Side-chain swaps in a minibinder against ribose-5-phosphate isomerase B

The target is ribose-5-phosphate isomerase B from Acidimicrobiaceae.

Target sequence: MTLDAVVIAIGSDHAGYRLKSKVGAYLADQGAVVLDFGTTSEEPVDYPLFCEPVARSVATGAASLGVVVGGSGQGEQIVANKVIGVRAALCWSELGARLARAHNDANVLALGARLLGDDLALAVLEAFMRGAFEGGRHLKRIDQIRQVEEGASYIPDAFA

Starting binder sequence: DEEREEIREEAEEKAEKYLEAKEKGKSVVIEAPSPVIADALIAVAKLRRDGDDDIDFDEIIEYALEQFERNRPYYEEELKKLRRRRR

Backbone model:
Amino acid sequence: MTLDAVVIAIGSDHAGYRLKSKVGAYLADQGAVVLDFGTTSEEPVDYPLFCEPVARSVATGAASLGVVVGGSGQGEQIVANKVIGVRAALCWSELGARLARAHNDANVLALGARLLGDDLALAVLEAFMRGAFEGGRHLKRIDQIRQVEEGASYIPDAFA
Amino acid sequence: DEEREEIREEAEEKAEKYLEAKEKGKSVVIEAPSPVIADALIAVAKLRRDGDDDIDFDEIIEYALEQFERNRPYYEEELKKLRRRRR
């Protein structure tokens, strides 16, 4: 796999710090330009401060993809998904990561460092990075997610 | 002041590192853990992606510094941790 010239943003809380650093090194070895928004150590931090820049980088197009890492990854996924335009997927399997890309056009991967060993986490990361959105019937659902983000009241015609 | 100038210098260094990596097609890890540096780097990366060759660093960094000052109490504890580690 090569990520030449691809810009990828990464971030973590303290529980994810070690895995996030390995993620950064892996992505750079694959050719990426990695924007690492911290944290910088295992000293306790508030995870929203380090995940929001990742999500904003993706939403604005400054980065093509993002990776957020926490203990379980749940809080990081939640914060990322509060940023309009971000579709963050918490993944723990290669299949889950592939489908997040293929069906949901996920643009941020969330990982739980306390839930995954390093080898599995990097395999999940690779599957996510290799993925591509299939388009087709999935496009309508992505558009509906965007409408929800914009505060639209959506009632499907199925009840008309 | 002296703290503000140090932040500006670091933000310029990170932005220049990003631009050099993109120009030369080289991989890199760029650490931008503070809010000002993150904002500056995100802005530079977006402008470069959009094809803007005439990036005004001074304007971007001043804007990022102004936003940081408005939000300083929110970030102050994290900045103290980062300074102790980097110093």

All structures and binding changes here are computed predictions, not laboratory measurements.

1. With Tyr18Phe and Val28Ala, predicted binding rises over the starting design. In the binder's first helix, Phe18 sheds a hydroxyl but still rests on target Val7, Val33 and Leu35, a greasy patch that plausibly prefers a nonpolar ring. On the binder's strand, Ala28 gives up contact with target Val33 while keeping backbone hydrogen bonds to target Ala32 and Val34. Binder Ile30 also gains contact with target Leu35. Neither swap can be credited alone, and both carry forward into the reference, the best design so far.

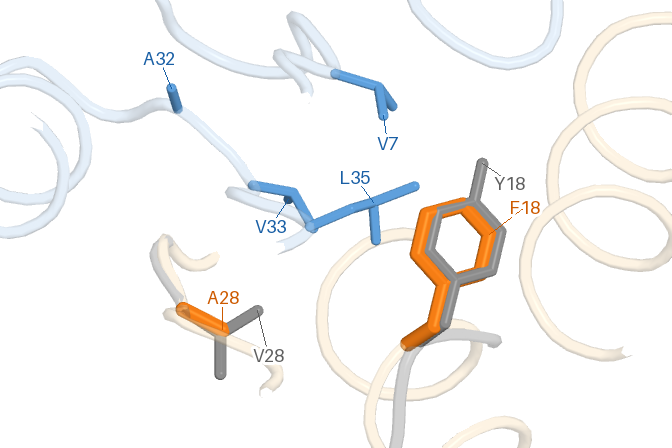
Val28Ala and Tyr18Phe, with old side chains gray, new ones orange, and target Val7, Ala32, Val33 and Leu35 blue. Here and below, any dashes link polar atoms that lie close in one sampled model; the text goes by what most predictions agree on, which may be fewer bonds.

2. The modelled grip of the Ala28Glu, Ala32Val, Ala45Val and Tyr75Asp variant loosens sharply. The first three positions keep their contacts. In the binder's third helix, however, Asp75 loses the tyrosine's contact with target Leu49, and binder Glu78 leaves that leucine too. Uncovering a hydrophobic side chain is a plausible cost, though the other swaps may contribute. The reference stands.

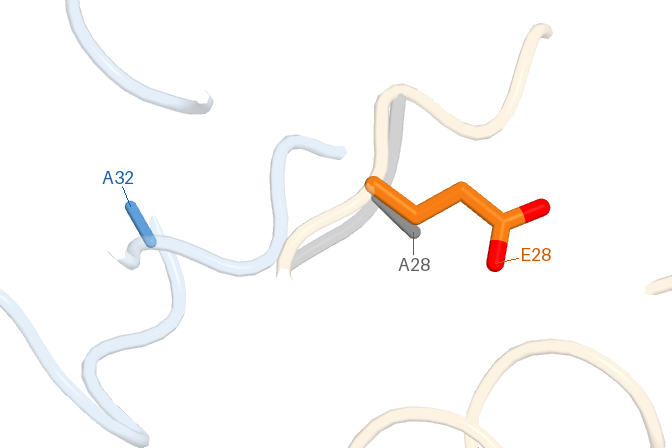
Binder swap Ala28Glu beside target Ala32.

3. Per the model, Ala21Phe, Ala32Arg, Leu41Met and Arg85Leu probably impair recognition of the target severely. In the reference, the first three positions touch target Val33, Phe37 and Leu35, respectively, and binder Arg85 hydrogen-bonds to target Thr40. The variant cannot be placed reliably, so its contacts are unknown. Crowding from two large residues replacing alanines is one possible cause. None of the swaps is kept.

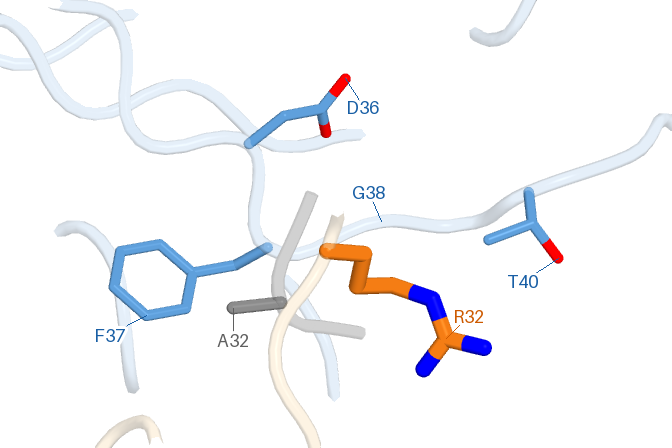
Ala32Arg with target Asp36, Phe37, Gly38 and Thr40.

4. Ser27Gln and Ala38Ile on the binder send predicted binding far below the reference. In the loop before the binder's strand, Gln27 still touches target Ala28 and Gly31 but loses serine's hydrogen bond to the backbone of that alanine. In the second helix, Ile38 adds target Pro53 to its contact with target Phe37. Meanwhile binder Pro33, Leu41 and Ile42 lose target Thr40, Leu35 and Pro53, respectively, as though the added bulk wedges the surfaces apart. Both swaps are dropped.

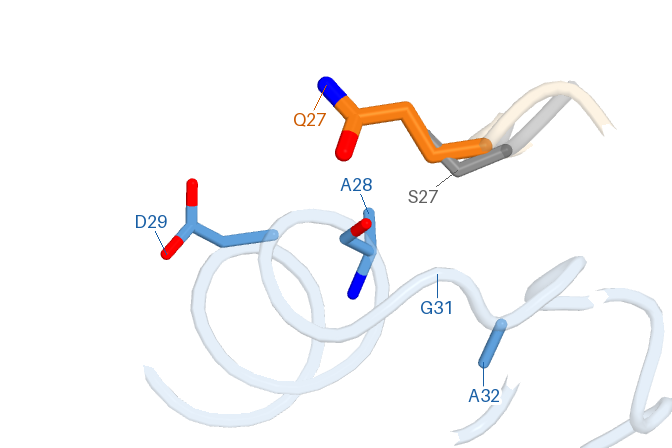
Ser27Gln near target Ala28, Asp29, Gly31 and Ala32.

5. Given Ala28Val and Glu31Lys, computed binding stays about level. Binder Val28 recovers its contact with target Val33, and Lys31 lies against target Asp36, where glutamate had put two negative charges close together. Both changes look helpful, so the contacts do not explain the lack of gain. The result hints that alanine at binder position 28 is not essential, although the swaps could offset each other. The reference is unchanged.

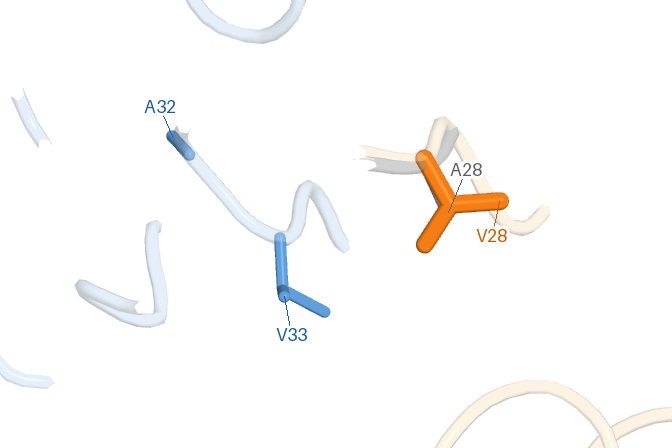
Binder swap Ala28Val beside target Ala32 and Val33.

6. The predicted grip of the Phe18Leu and Lys46Val variant loosens. Binder Val46 preserves lysine's contacts with target Thr60 and Ala62, but Leu18 reaches only target Leu35, giving up Val7 and Val33. Binder Lys22 also loses its hydrogen bond to the backbone of target Ala5, and packing along the second helix thins. A broad aromatic ring seems to span this patch better than leucine does, though the swap is not tested alone. Neither is kept.

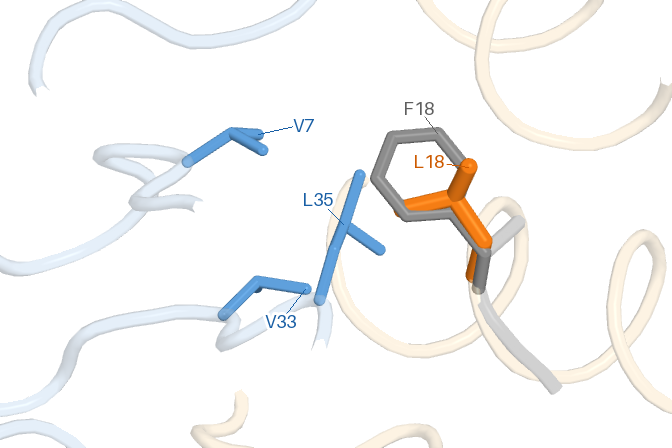
Phe18Leu with target Val7, Val33 and Leu35.

7. Per the model, Leu65Trp, Glu78Asp, Leu82Val and Arg85Ala probably enhance recognition. All lie in the binder's third helix, where position 65 has no steady target contact before or after. The shorter Asp78 leaves target Leu49 and hydrogen-bonds to the backbone of target Asp46, although their like charges remain close. Position 82 moves from target Thr40 to Phe50, a natural partner for valine. Ala85 still touches target Thr40 but loses arginine's hydrogen bond. Binder Lys81 now touches target Glu43, and binder Arg84 forms a salt bridge with it. Shorter side chains may let the helix settle against this target loop. All four swaps enter the new reference.

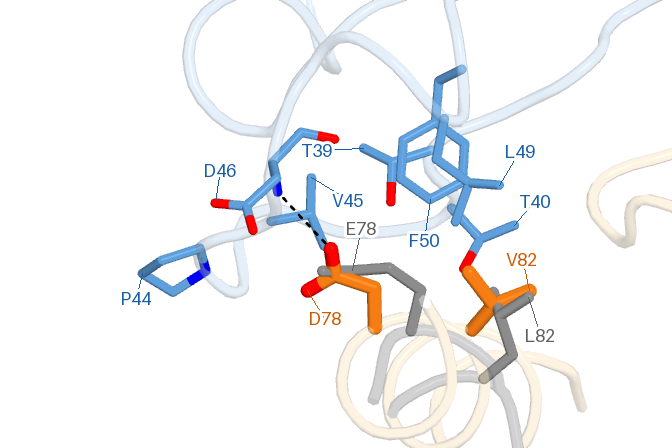
Glu78Asp and Leu82Val among target Thr40, Val45, Asp46, Leu49 and Phe50.

8. Ser27Lys, Ile30Val, Asp39Glu and Val82Ile bring predicted binding down against the reference. Binder Lys27 trades the hydrogen bond to target Ala28 for a salt bridge with target Asp29. The smaller Val30 no longer reaches target Leu35, and binder Ala28 loses its backbone pairing with target Ala32. Binder Glu39 and Ile82 retain their target partners, Arg56 and Phe50. The cost may therefore lie around the strand, and the variant is set aside.

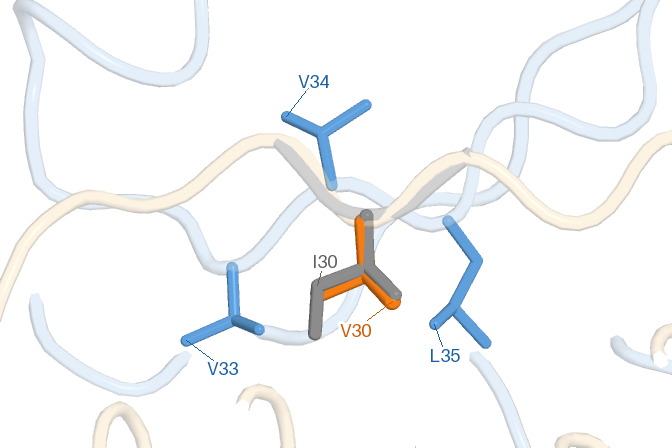
Ile30Val alongside target Val33, Val34 and Leu35.

9. With Ser27His, Arg49Thr, Val82Gln and Arg84Tyr, expected binding drops. Binder His27 keeps serine's hydrogen bond, and Gln82 still meets target Phe50. Binder Thr49, however, loses arginine's hydrogen bond to the backbone of target Gly61 and only grazes the surface, while Tyr84 gives up the salt bridge with target Glu43. The reach and charge of the two arginines may be what is missed. The reference stays.

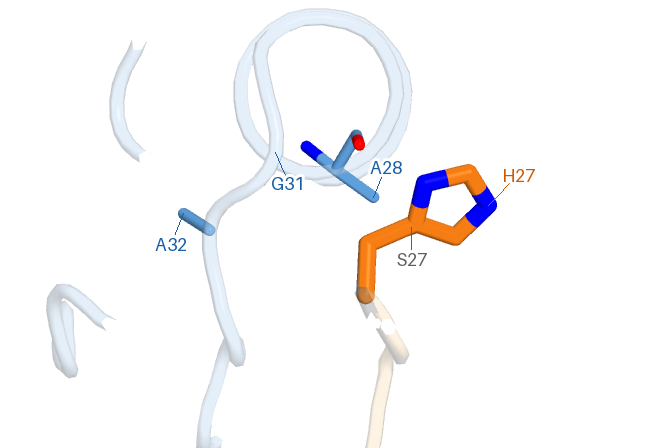
Ser27His near target Ala28, Gly31 and Ala32.

10. The modelled grip of the Val29Thr and Leu47Lys variant neither tightens nor loosens appreciably. Threonine is branched like valine and keeps the contact with target Val34, which may explain the tolerance. Binder position 47 has no steady target contact in either form, and binder Lys46 slips off target Ala62 at little apparent cost. Neither swap is adopted.

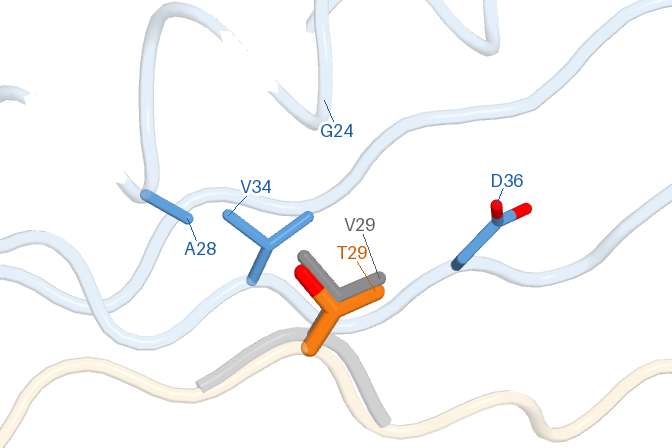
Val29Thr with target Gly24, Ala28, Val34 and Asp36.

11. Per the model, Lys22Ser and Ser27Thr probably impair recognition. Binder Lys22 lies on target Val7 and hydrogen-bonds to the backbone of target Ala5, whereas the short serine merely brushes target Val33. Binder Thr27 keeps its packing but, despite having a hydroxyl, loses the hydrogen bond to target Ala28. Losing two links to the target backbone is a plausible cause, and the reference holds.

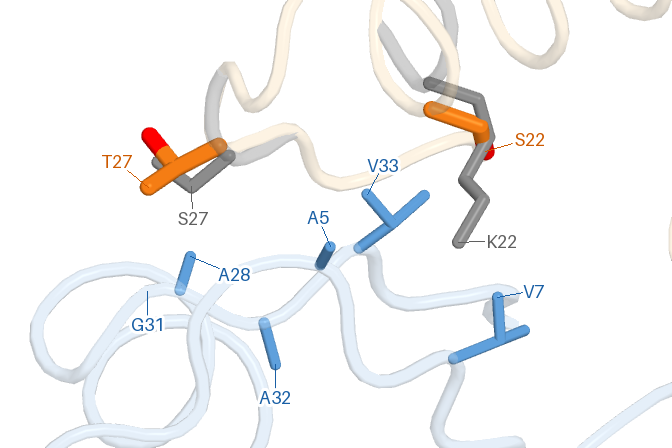
Ser27Thr and Lys22Ser with target Ala5, Val7, Ala28, Gly31 and Val33.

12. Lys22Met and Phe57Leu leave predicted binding roughly flat against the reference. Binder Met22 cannot donate lysine's hydrogen bond, but it lies across target Ala5, Val7 and Val33, so nonpolar contact may compensate. Binder position 57 makes no steady target contact either way. The swaps are not carried forward.

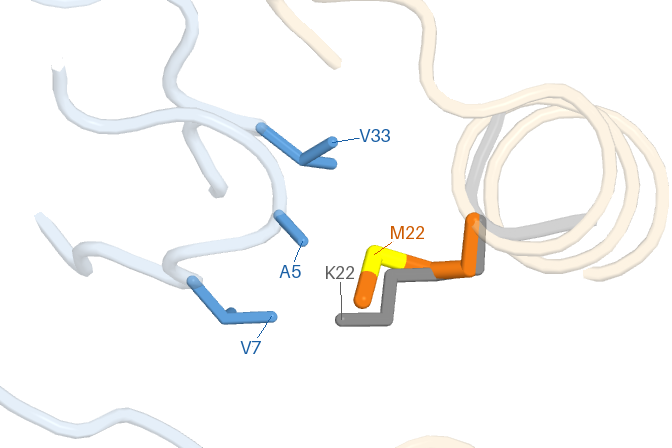
Lys22Met beside target Ala5, Val7 and Val33.

13. Given Lys26His, Ala28Tyr, Glu31Leu and Asp39Glu, computed binding drops steeply. Binder position 26 still only skims target Val33, Glu39 keeps the salt bridge to target Arg56, and Leu31 gains packing against target Asp36 and Thr40. The visible loss is at binder Tyr28, which no longer pairs with the backbone of target Ala32. A bulky ring may fray this end of the strand, though one lost pairing hardly explains so large a fall. The reference is retained.

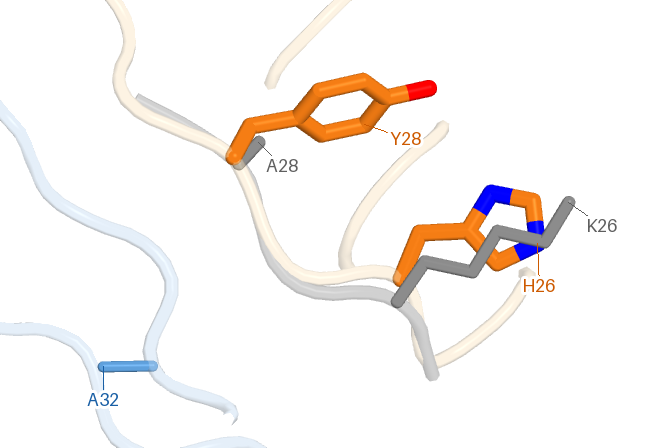
Binder swaps Ala28Tyr and Lys26His near target Ala32.

14. The predicted grip of the Ile30Leu, Ala32Gln, Pro33Leu and Ala85Ser variant loosens greatly. In the reference, binder Ile30 and Ala32 both pair with the backbone of target Asp36, while binder Pro33 and Ala85 touch target Thr40. No trustworthy arrangement emerges for the variant, so distortion of the strand and its following loop is only a guess. All four swaps are discarded.

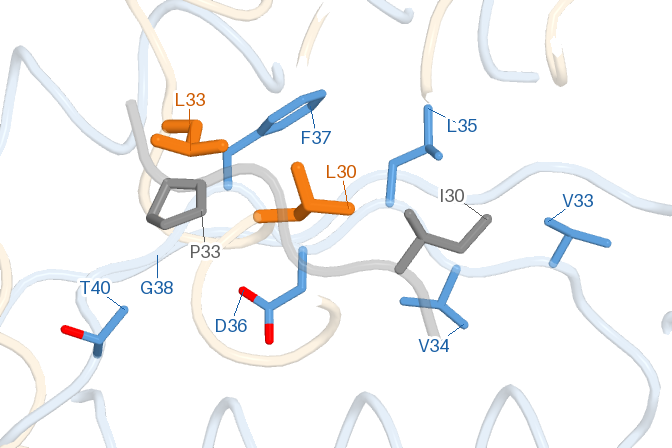
Ile30Leu and Pro33Leu, laid onto the reference's pose, with target Val33 through Gly38 and Thr40.

15. Per the model, Lys17Met and Lys46Ala probably leave recognition intact. Binder position 17 has no lasting target contact with either side chain. Binder Ala46 loses target Thr60 but keeps Ala62, suggesting that lysine's length and charge matter little here. The reference does not change.

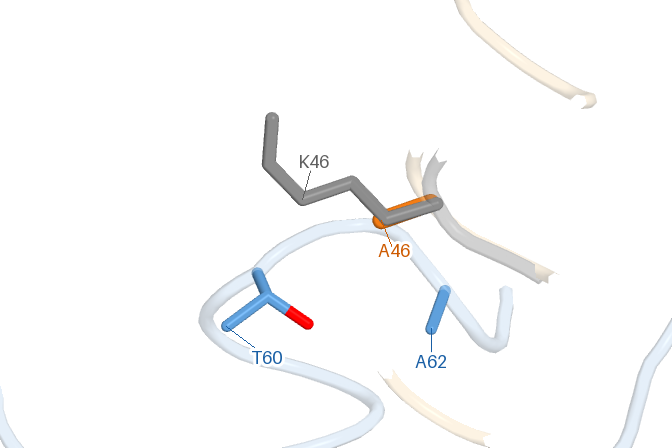
Lys46Ala beside target Thr60 and Ala62.

The best design overall is variant 7, carrying Tyr18Phe, Val28Ala, Leu65Trp, Glu78Asp, Leu82Val and Arg85Ala. It is predicted to bind better than the starting design, and its interface is modelled with confidence.

Final binder sequence: DEEREEIREEAEEKAEKFLEAKEKGKSAVIEAPSPVIADALIAVAKLRRDGDDDIDFDEIIEYAWEQFERNRPYYEEDLKKVRRARR

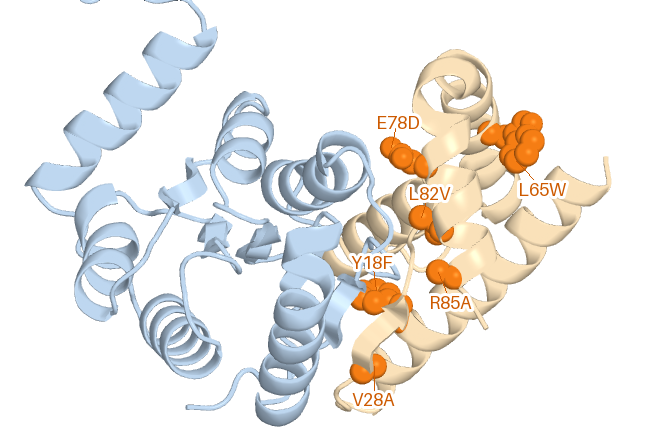
The whole final complex, with the target pale blue, the binder pale orange, and side chains that differ from the start as orange spheres.

The predictions favor a binder whose residues 28, 30 and 32 pair backbone to backbone with target Ala32, Val34 and Asp36. On the binder, that goes with alanine or valine at 28, isoleucine at 30 and alanine at 32. Beside this strand, they favor aromatic Phe18 over target Val7, Val33 and Leu35, with a long side chain, lysine or methionine, at binder position 22.

In the binder's second helix, the favored design sets small Ala38 and hydrophobic Ile42 against target Phe37, Asp39 opposite target Arg56, and Arg49 at the backbone of target Gly61. Its third helix covers target Leu49 and Phe50 with Tyr75, Leu79 and Val82, while Asp78 and Arg84 make polar links to the neighboring target loop.

The predictions argue against enlarging binder Ala32 or Ala38, putting glutamate or tyrosine at 28, or removing the rings at 18 and 75. Every variant replacing binder Ser27 also fares worse, even one that keeps its hydrogen bond. Because each swap comes with others, these preferences are inferences from combinations.